Fitting an antibody Fv to undecaprenyl-diphosphate phosphatase

The binder covers a largely helical surface of undecaprenyl-diphosphate phosphatase from Alteromonadales, where leucines lie among asparagines near the target's C-terminal tail. The leucines offer nonpolar packing, while the asparagines and the tail's backbone offer hydrogen bonds.

Target sequence: MLLVKITQLDHAIFKGLFKPNAPKWWQHLFVNLSRTGDGVVYLIFASWLLYQNDNNSLLMLNVLLLGFAIERPLYYLFKNLFKRTRPCNWQGGFSYIKPSDQFSLPSGHSAAAWLFATVLGFFYPQLWPLLMLWASSVAVSRVMLGVHYPVDIILGSIMGYGCAHLSLQITGAL

Starting Fv: VH: DVQLQESGPSLVKPSQTLSLTCSVTGDSLFLLGWSWIRKFPGNRLEYMGYVLLFRFQVYNPSLKSRISITRDTSKNQYYLDLNSVTTEDTATYYCANRYLGYWGQGTLVTVSA VL: DIVLTQSPATLSVTPGNSVSLSCRASQSAEQEDHWYQQKSHESPRLLIKAASDLESGIPSRFSGSGSGTDFTLSINSVETEDFGMYFCQQRYKHFLTFGGGTKLEIK

Predicted starting complex, target first:
Amino acid sequence: MLLVKITQLDHAIFKGLFKPNAPKWWQHLFVNLSRTGDGVVYLIFASWLLYQNDNNSLLMLNVLLLGFAIERPLYYLFKNLFKRTRPCNWQGGFSYIKPSDQFSLPSGHSAAAWLFATVLGFFYPQLWPLLMLWASSVAVSRVMLGVHYPVDIILGSIMGYGCAHLSLQITGAL
Amino acid sequence: DVQLQESGPSLVKPSQTLSLTCSVTGDSLFLLGWSWIRKFPGNRLEYMGYVLLFRFQVYNPSLKSRISITRDTSKNQYYLDLNSVTTEDTATYYCANRYLGYWGQGTLVTVSA
Amino acid sequence: DIVLTQSPATLSVTPGNSVSLSCRASQSAEQEDHWYQQKSHESPRLLIKAASDLESGIPSRFSGSGSGTDFTLSINSVETEDFGMYFCQQRYKHFLTFGGGTKLEIK
């Protein structure tokens, strides 16, 4: 049973990574990293693109809007299809933040961050290393805060990356 | 199956505005950008421009001062306005999707006094 | 800006023979070349996308090749239904440009 072995490995890796007695400074670090991937950040950026009102900004806005329009429904579909229990919701489980919804798979922050990084990396290739670092940091912060397993962030990242590429193709930017 | 149909006047006088409508029927979920193309009597194709879902538009530089492509999503219709036409604007006008995989039948517009 | 030069302007061929149509860009394209066919009294239709990818529903006798500035559309064993106009098309800086066209006619 390959799926059972993957789930067991995922739980084991989570146990090795998550620190239930982390110092307060460490907690603040990952909370703040996670906040940079919140929906408000993306809305502010979208508003900035709209204010710029030039062709490149508007094309990027269309790519982002379509990408999230694909990713958000897909995210909710997979959440309700898989119904995976979060690490913090097991008996004796713990997290440093309140999860946004009941189910673990996939990570919404990971998907959104990788979607955003992929699109911006296409329009600003010189920023790609920083964007990958940021998106990975947002994704990892969800494991360190106790709300997601490593597989949740990996599959979320793949989904976000795929939705970004699909949007680039549909809009004709790619 | 997606179908595109152009409609509008077949004769326009010089200096007037040429206005065409493209009506889309069928499932157009994957037709997120719309284009206008024209074919001149010498069998030369000219890409006129396209628009995306939200305020993004690209126009042929030779037409930029005269062209406007707009849409009405509630009617599933897309519009071409070409101002200050001359006899050199006589052509068959087509609407198409962004990737030019779906084309309308075309409508011949003649500009003459 | 980019200019696409198609050659020859007219190509006369006996059905059953094979032909090649050329499209040359004035500078390296950022985007894959596309090929369109327009028969008499019909709208153009897409044949080849991304220089070599055959569009769904297009007969396998059509093929595309090339990269950079030089692209070729090949038709193996031309049929009577293949006569008409052929256009190449590329995208450069978000704008689409067509070639001047090649007329394929019966010899």
């Amino acid at each position: 049973m390959l799926l059972v072995k993957i789930t067991q490995l995922d739980h084991a890796i989570f146990k090795g990574l998550f620190k239930p007695n982390a110092p307060k400074w460490w907690q603040h670090l990952f909370v703040n990293l996670s906040r940079t991937g919140d929906g408000v950040v993306y809305l502010i950026f979208a508003s900035w693109l709209l204010y710029q009102n030039d062709n490149n900004s508007l094309l990027m806005l269309n790519v982002l809007l379509l990408g999230f329009a694909i990713e958000r429904p897909l995210y909710y579909l997979f959440k309700n299809l898989f119904k995976r229990t979060r690490p913090c919701n097991w008996q004796g489980g713990f997290s440093y933040i309140k999860p946004s919804d009941q189910f673990s798979l996939p990570s919404g922050h990971s998907a959104a961050a990788w979607l955003f990084a992929t699109v911006l990396g296409f329009f600003y290739p010189q920023l790609w290393p920083l964007l990958m670092l940021w998106a990975s940091s947002v994704a990892v912060s969800r494991v360190m805060l106790g709300v997601h397993y490593p597989v949740d962030i990996i599959l979320g990242s793949i989904m976000g990356y795929g939705c970004a590429h699909l949007s680039l193709q549909i809009t004709g930017a790619l | 199956d997606v179908q595109l149909q152009e409609s509008g006047p077949s004769l326009v006088k010089p200096s007037q505005t040429l206005s065409l409508t493209c009506s889309v029927t069928g499932d157009s979920l994957f037709l997120l950008g719309w284009s206008w193309i024209r074919k001149f009597p010498g069998n030369r194709l000219e890409y006129m421009g396209y628009v995306l879902l939200f305020r993004f538009q690209v126009y042929n530089p030779s037409l930029k001062s005269r062209i406007s492509i707009t849409r009405d999503t509630s009617k599933n219709q897309y519009y071409l306005d070409l101002n200050s036409v001359t006899t050199e604007d006589t052509a068959t006008y087509y609407c198409a999707n962004r990737y030019l995989g779906y084309w309308g039948q075309g409508t011949l517009v003649t500009v003459s006094a | 800006d980019i200019v696409l030069t198609q050659s020859p302007a007219t190509l006369s061929v006996t059905p059953g023979n094979s032909v090649s149509l050329s499209c040359r860009a004035s500078q390296s394209a950022e985007q894959e070349d596309h090929w369109y066919q327009q028969k008499s009294h019909e709208s153009p239709r897409l044949l080849i996308k991304a220089a070599s990818d055959l569009e769904s529903g297009i007969p396998s006798r059509f093929s595309g090749s090339g990269s950079g500035t030089d692209f070729t559309l090949s038709i193996n064993s031309v049929e009577t239904e293949d006569f008409g106009m052929y256009f190449c098309q590329q995208r450069y800086k978000h704008f689409l440009t067509f070639g001047g066209g090649t007329k394929l006619e019966i010899k």

Every structure and outcome described here is computed, and none is measured. Binder residues are marked heavy or light, and unmarked residues belong to the target. Numbering runs sequentially along each chain and follows no antibody scheme.

At the start, the CDR-H2 loop lies against the target between L50 and N62. Heavy R98, heavy Y99 and light R91 reach the tail.

Candidate 1 combines heavy F30A, heavy G33E and light K93L, at positions with no consistent target contact. It underperforms the starting design in silico. The complex cannot be modelled reliably, so contacts do not explain the loss.

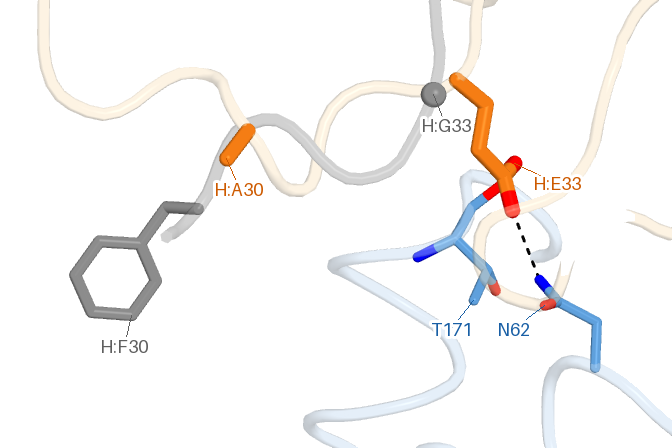
Heavy G33E and F30A near N62 and T171, with old side chains gray, new ones orange and target residues blue. Only one of the repeated predictions is pictured each time, with dashes for its possible hydrogen bonds; the text counts only contacts that most of the models share.

Candidate 2 makes heavy F54L, F56L and Q57Y. Heavy F54 rests against L50 and L61 and forms a backbone hydrogen bond to N62, heavy F56 covers N55, L58 and L59, and heavy Q57 grazes N55. The set is predicted to be deleterious, and the binder's placement becomes uncertain. Leucines may cover this helix less fully than aromatic rings, although the new tyrosine could also contribute.

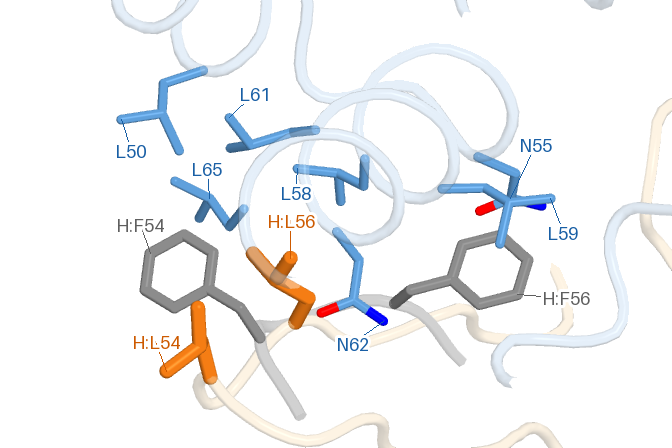
Heavy F56L and F54L with L50, N55, L58, L59, L61 and N62.

Candidate 3 carries heavy L32Y, R55T and Y99P. Heavy L32 touches L66 and I170, heavy R55 lies along L50 and L58 and hydrogen-bonds to N53, and heavy Y99 bonds to the backbone of Q169 and I170. The candidate underperforms in silico, with no dependable binding geometry. Lost hydrogen bonds or a proline-distorted CDR-H3 could be responsible.

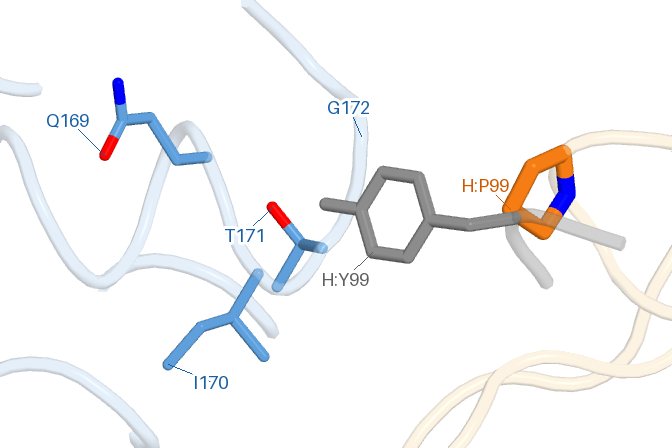
Heavy Y99P beside Q169, I170, T171 and G172.

Candidate 4 introduces heavy F54L, R55P and F56Q, replacing residues that together contact L50, N53, N55, L58, L59, L61 and N62. These edits are predicted to be deleterious. No trustworthy complex emerges, but removing both rings and constraining the loop plausibly spoils its fit to the leucines.

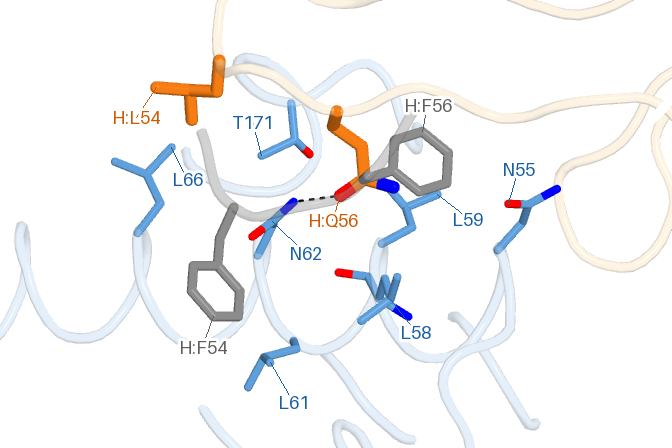
Heavy F56Q and F54L with N55, L58, L59, L61, N62 and L66.

Candidate 5, still built on the starting design, makes heavy V58I, light Y92F and light H94A. Of the old residues, only light H94 has a regular partner, L59. The modelled interface improves greatly, and all three edits enter the best design so far.

The binder shifts, with light A94 nestling against N55, N56 and L59 and heavy I58 meeting N55, while light F92 makes no lasting contact. Heavy L52 gains L59, heavy L53 and F54 take over L66 from heavy L32, and heavy F54 leaves L50 and L61. The small alanine may let CDR-L3 approach the helix more closely, though its contribution is not isolated.

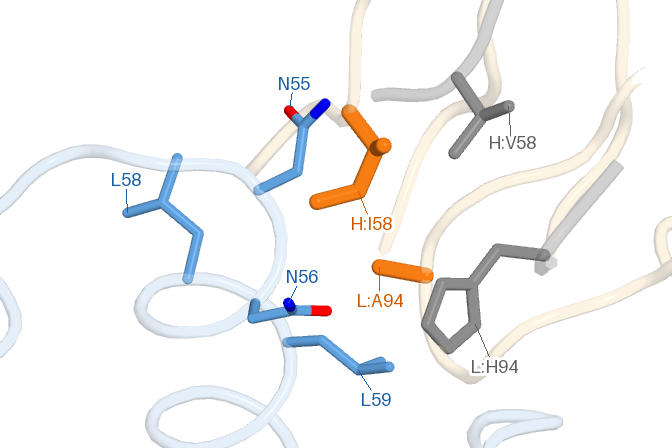
Light H94A and heavy V58I with N55, N56, L58 and L59.

Candidate 6 makes heavy L52R, F56I and Y59L. Heavy L52 now contacts L59 and N62, heavy F56 covers L61, N62 and L65, and heavy Y59 has a backbone hydrogen bond to N55. It underperforms the best design so far by a wide margin in silico and cannot be placed with confidence. A charge beside L59 and the loss of a broad ring are both plausible costs.

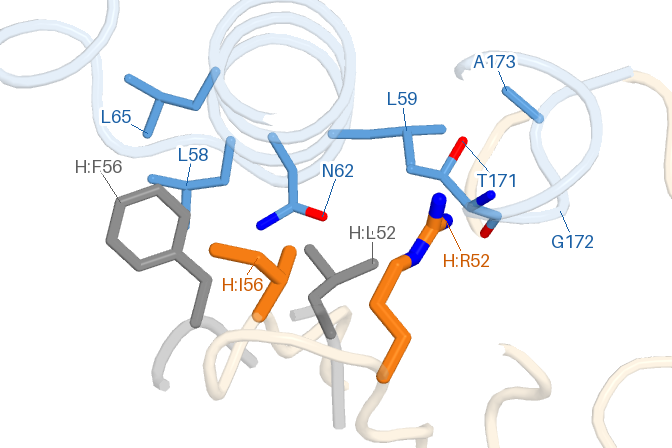
Heavy L52R and F56I laid onto the earlier design's pose, near L58, L59, N62, L65 and T171.

Candidate 7 combines heavy L52F, heavy F54L and light A94I. Heavy L52 sits against L59 and N62, heavy F54 against L65 and L66, and light A94 against N55, N56 and L59. The combination is predicted to be strongly deleterious, and its contacts are unresolved. Since all three replacements are nonpolar, the likely problem is shape: two positions gain bulk while another loses it.

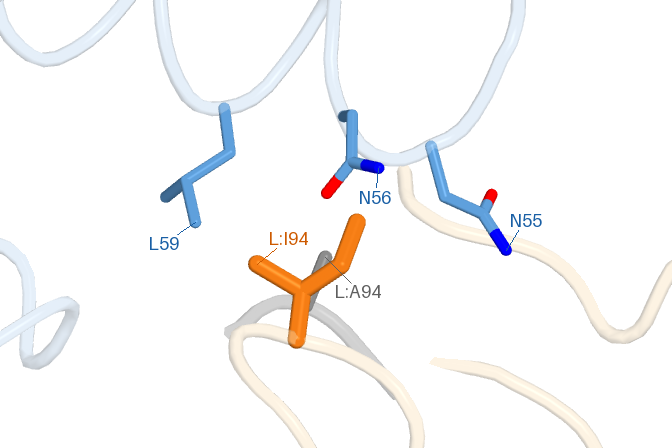
Light A94I with N55, N56 and L59.

Candidate 8 carries heavy L32V, heavy L53D and light K93R. Heavy L32 brushes I170, heavy L53 touches L66 and makes a backbone hydrogen bond to N62, and light K93 leans on F123. In silico it underperforms severely, giving no reliable arrangement. Aspartate would be costly to bury beside L66, but the other edits may share the blame.

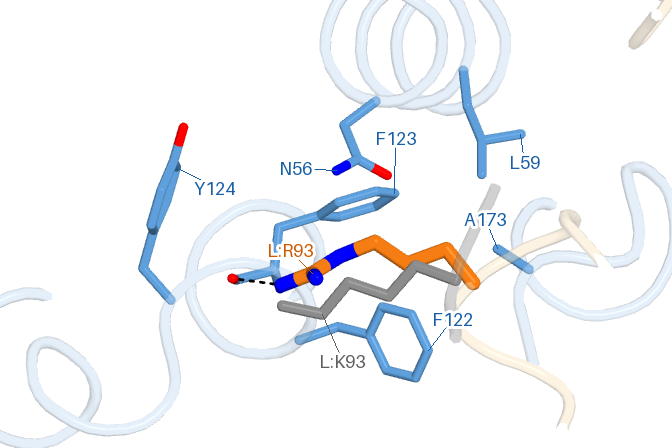
Light K93R near N56, L59, F122, F123 and Y124.

Candidate 9 makes light K93L alone, replacing the lysine that touches F123. The edit is predicted to be beneficial and is carried forward. The leucine keeps F123 and adds N56 and F122, probably because a branched, uncharged side chain suits the two aromatic rings. The same edit appears in candidate 1, which shows how companion edits or a different background can hide a gain.

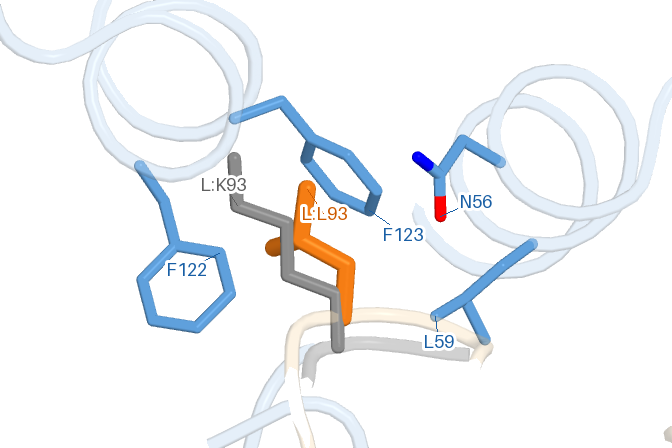
Light K93L with N56, L59, F122 and F123.

Candidate 10 makes heavy Q57A, shortening a residue that only skims L58. It is predicted to be neutral and is not kept. Alanine skims L58 too, while heavy Y50 gains a hydrogen bond to the T171 backbone and heavy I58 reaches L59. The glutamine side chain appears dispensable.

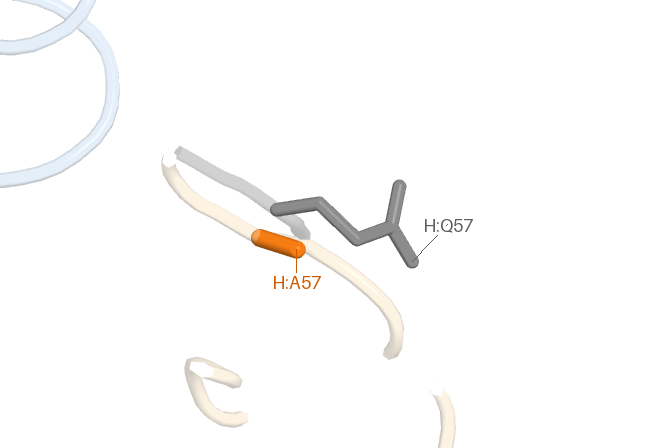
Heavy Q57A, with no target residue near enough to draw.

Candidate 11 combines heavy Y99H, light E30D and light R91H. Heavy Y99 bonds to the Q169 backbone and touches G172, light E30 has no regular partner, and light R91 grazes G172, A173 and L174. The modelled interface holds level, so the edits are set aside. Heavy H99 retains only G172, light H91 hydrogen-bonds to that residue's backbone, and light D30 remains unengaged. The tail seems to accept different polar partners.

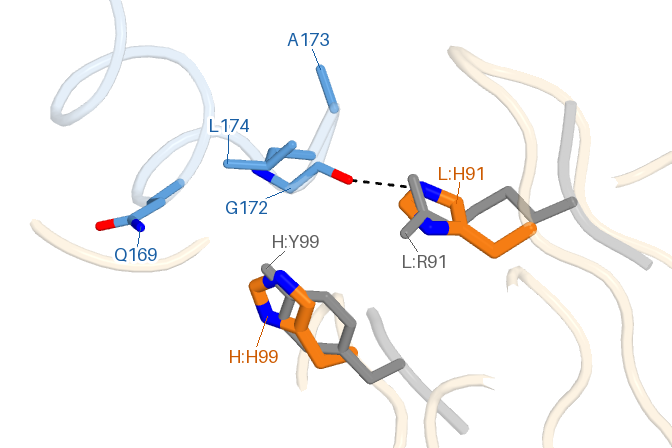
Heavy Y99H and light R91H with Q169, G172, A173 and L174.

Candidate 12 makes light R91K alone, at the arginine lying loosely against the tail. It performs about as well as the best design so far in silico and is not adopted. Lysine hydrogen-bonds to the backbone of G172 and L174, but such bonds at a chain end may do little more than replace bonds to water.

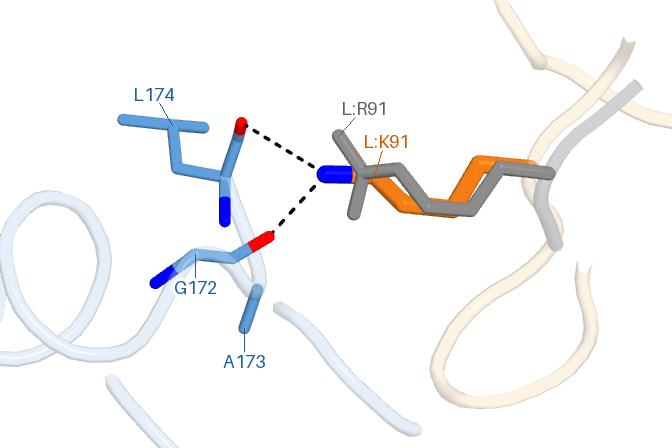
Light R91K beside G172, A173 and L174.

Candidate 13 introduces heavy F54L, heavy R98V and light F95K. Heavy F54 covers L65 and L66, heavy R98 brushes L59 and the tail, and light F95 just reaches N56. The modelled interface deteriorates sharply. In a shifted complex, heavy L54 meets N62 and L65 but misses L66, heavy V98 touches T171, and light K95 has no stable partner. Heavy L52 loses L59, and heavy L53 loses N62 and L66. New contacts with T171 and N55 apparently cannot repay this disruption of CDR-H2.

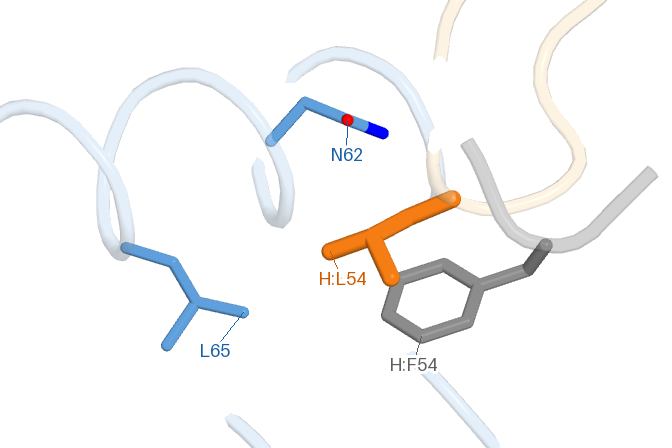
Heavy F54L with N62 and L65, the old binder laid onto the new pose.

Candidate 14 makes heavy I58A, heavy R98I and light F92Y. Heavy I58 rests against N55, heavy R98 lightly contacts L59 and the tail, and light F92 grazes N56. The modelled interface deteriorates, and none of the new residues holds a contact. The binder moves, gaining contacts with T171 and returning heavy L32 to L66, while heavy L52 and L53 lose the same partners as in candidate 13. Both candidates replace heavy R98, which may therefore help orient the binder, though neither tests it alone.

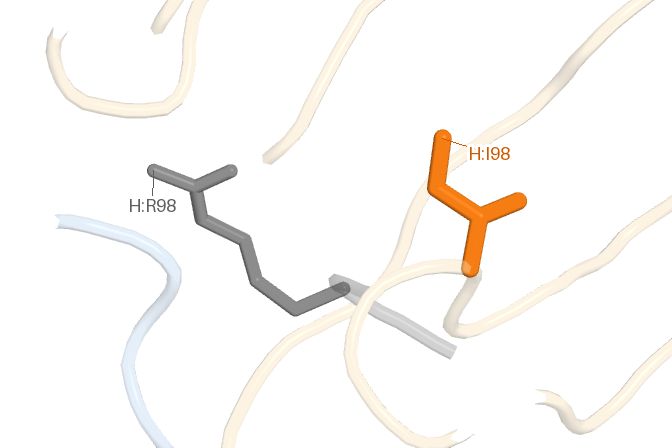
Heavy R98I, the old binder laid onto the new pose, with no target residue close enough to show.

Candidate 15 combines heavy G33E, R55G and Y99H. Heavy G33 and R55 have no consistent contacts at this stage, while heavy Y99 engages Q169 and G172. It outperforms the best design so far in silico, and all three edits are retained. Heavy E33 only brushes N62, and heavy G55 and H99 have no steady partners. The gains lie elsewhere: heavy F54 forms a backbone hydrogen bond to N62, heavy F56 settles against N62, and heavy I58 reaches L58. Glycine may let CDR-H2 bend into a closer fit, but the edits' effects cannot be separated.

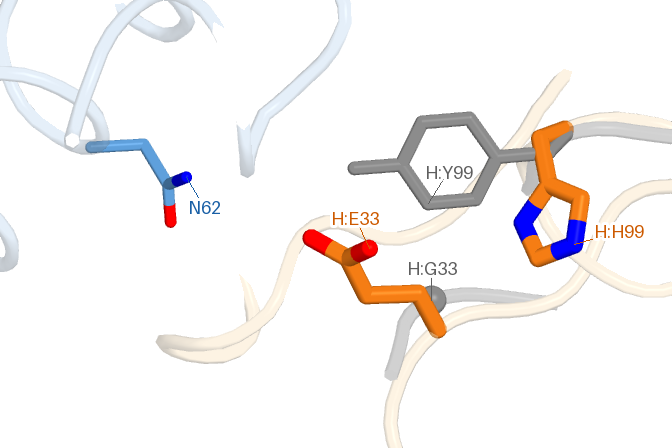
Heavy Y99H and G33E with N62, the old binder laid onto the new pose.

Candidate 16 carries heavy L53V, heavy Y59M and light R91K. Heavy L53 touches L66, heavy Y59 has its backbone bond to N55, and light R91 now bonds to the G172 backbone. The set is predicted to be neutral and is left behind. Heavy V53 and light K91 make only faint contacts, while heavy M59 preserves the bond to N55. Heavy E33 gains a hydrogen bond to N62 as heavy K64 loses one to the N53 backbone, so small changes may cancel.

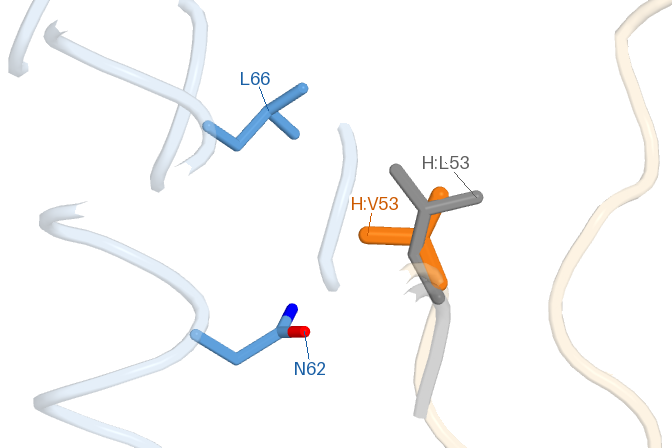
Heavy L53V with N62 and L66.

Candidate 17 makes light A94Y, where alanine contacts N55, N56 and L59 and forms a backbone hydrogen bond to N56. The edit is predicted to be deleterious. Tyrosine still touches both asparagines but loses L59 and the hydrogen bond, while light L93 loses N56 and heavy I58 loses L58. The large ring probably holds its neighbours away from the helix.

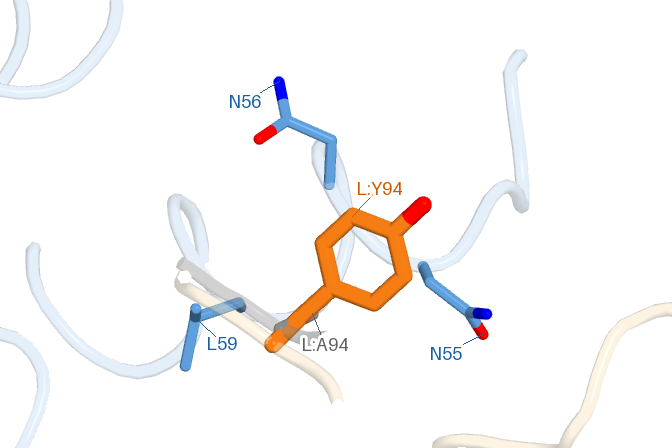
Light A94Y with N55, N56 and L59.

The best design overall is candidate 15, which far outperforms the start in silico. It carries heavy G33E, R55G, V58I and Y99H, together with light Y92F, K93L and H94A, and its interface is predicted with confidence.

Final Fv: VH: DVQLQESGPSLVKPSQTLSLTCSVTGDSLFLLEWSWIRKFPGNRLEYMGYVLLFGFQIYNPSLKSRISITRDTSKNQYYLDLNSVTTEDTATYYCANRHLGYWGQGTLVTVSA VL: DIVLTQSPATLSVTPGNSVSLSCRASQSAEQEDHWYQQKSHESPRLLIKAASDLESGIPSRFSGSGSGTDFTLSINSVETEDFGMYFCQQRFLAFLTFGGGTKLEIK

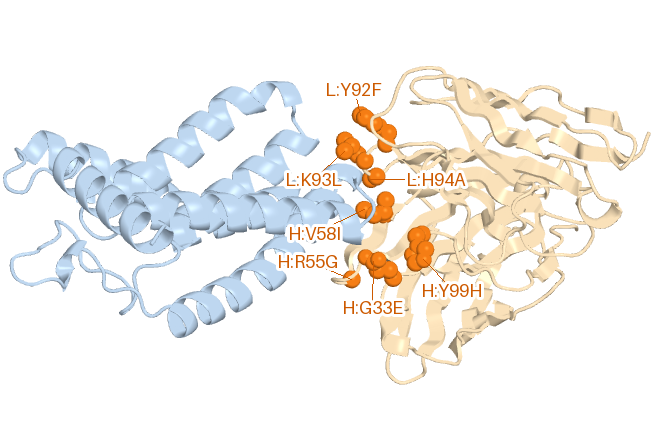
The final complex, with the target pale blue, the binder pale orange and side chains that differ from the start as orange spheres.

Against this target, the predictions favor a nonpolar CDR-H2 spread over the leucine-rich helix. Heavy L52 and L53 cover L59, N62 and L66, heavy F54 covers L65 and L66, heavy F56 spans L50, L58, L61, N62 and L65, and heavy I58 meets N55 and L58. In CDR-L3 they favor leucine at light 93, against F122 and F123, and a small residue such as alanine at light 94. Backbone hydrogen bonds to N55, N56 and N62 complement this packing.

At the tail, light 91 tolerates arginine, lysine or histidine, whereas heavy R98, which ends up bonded to the T171 backbone, seems safer retained. The predictions disfavor bulk at light 94 and, on the weaker evidence of combined edits, charge at heavy 52 or 53 and loss of the aromatic rings at heavy 54 and 56.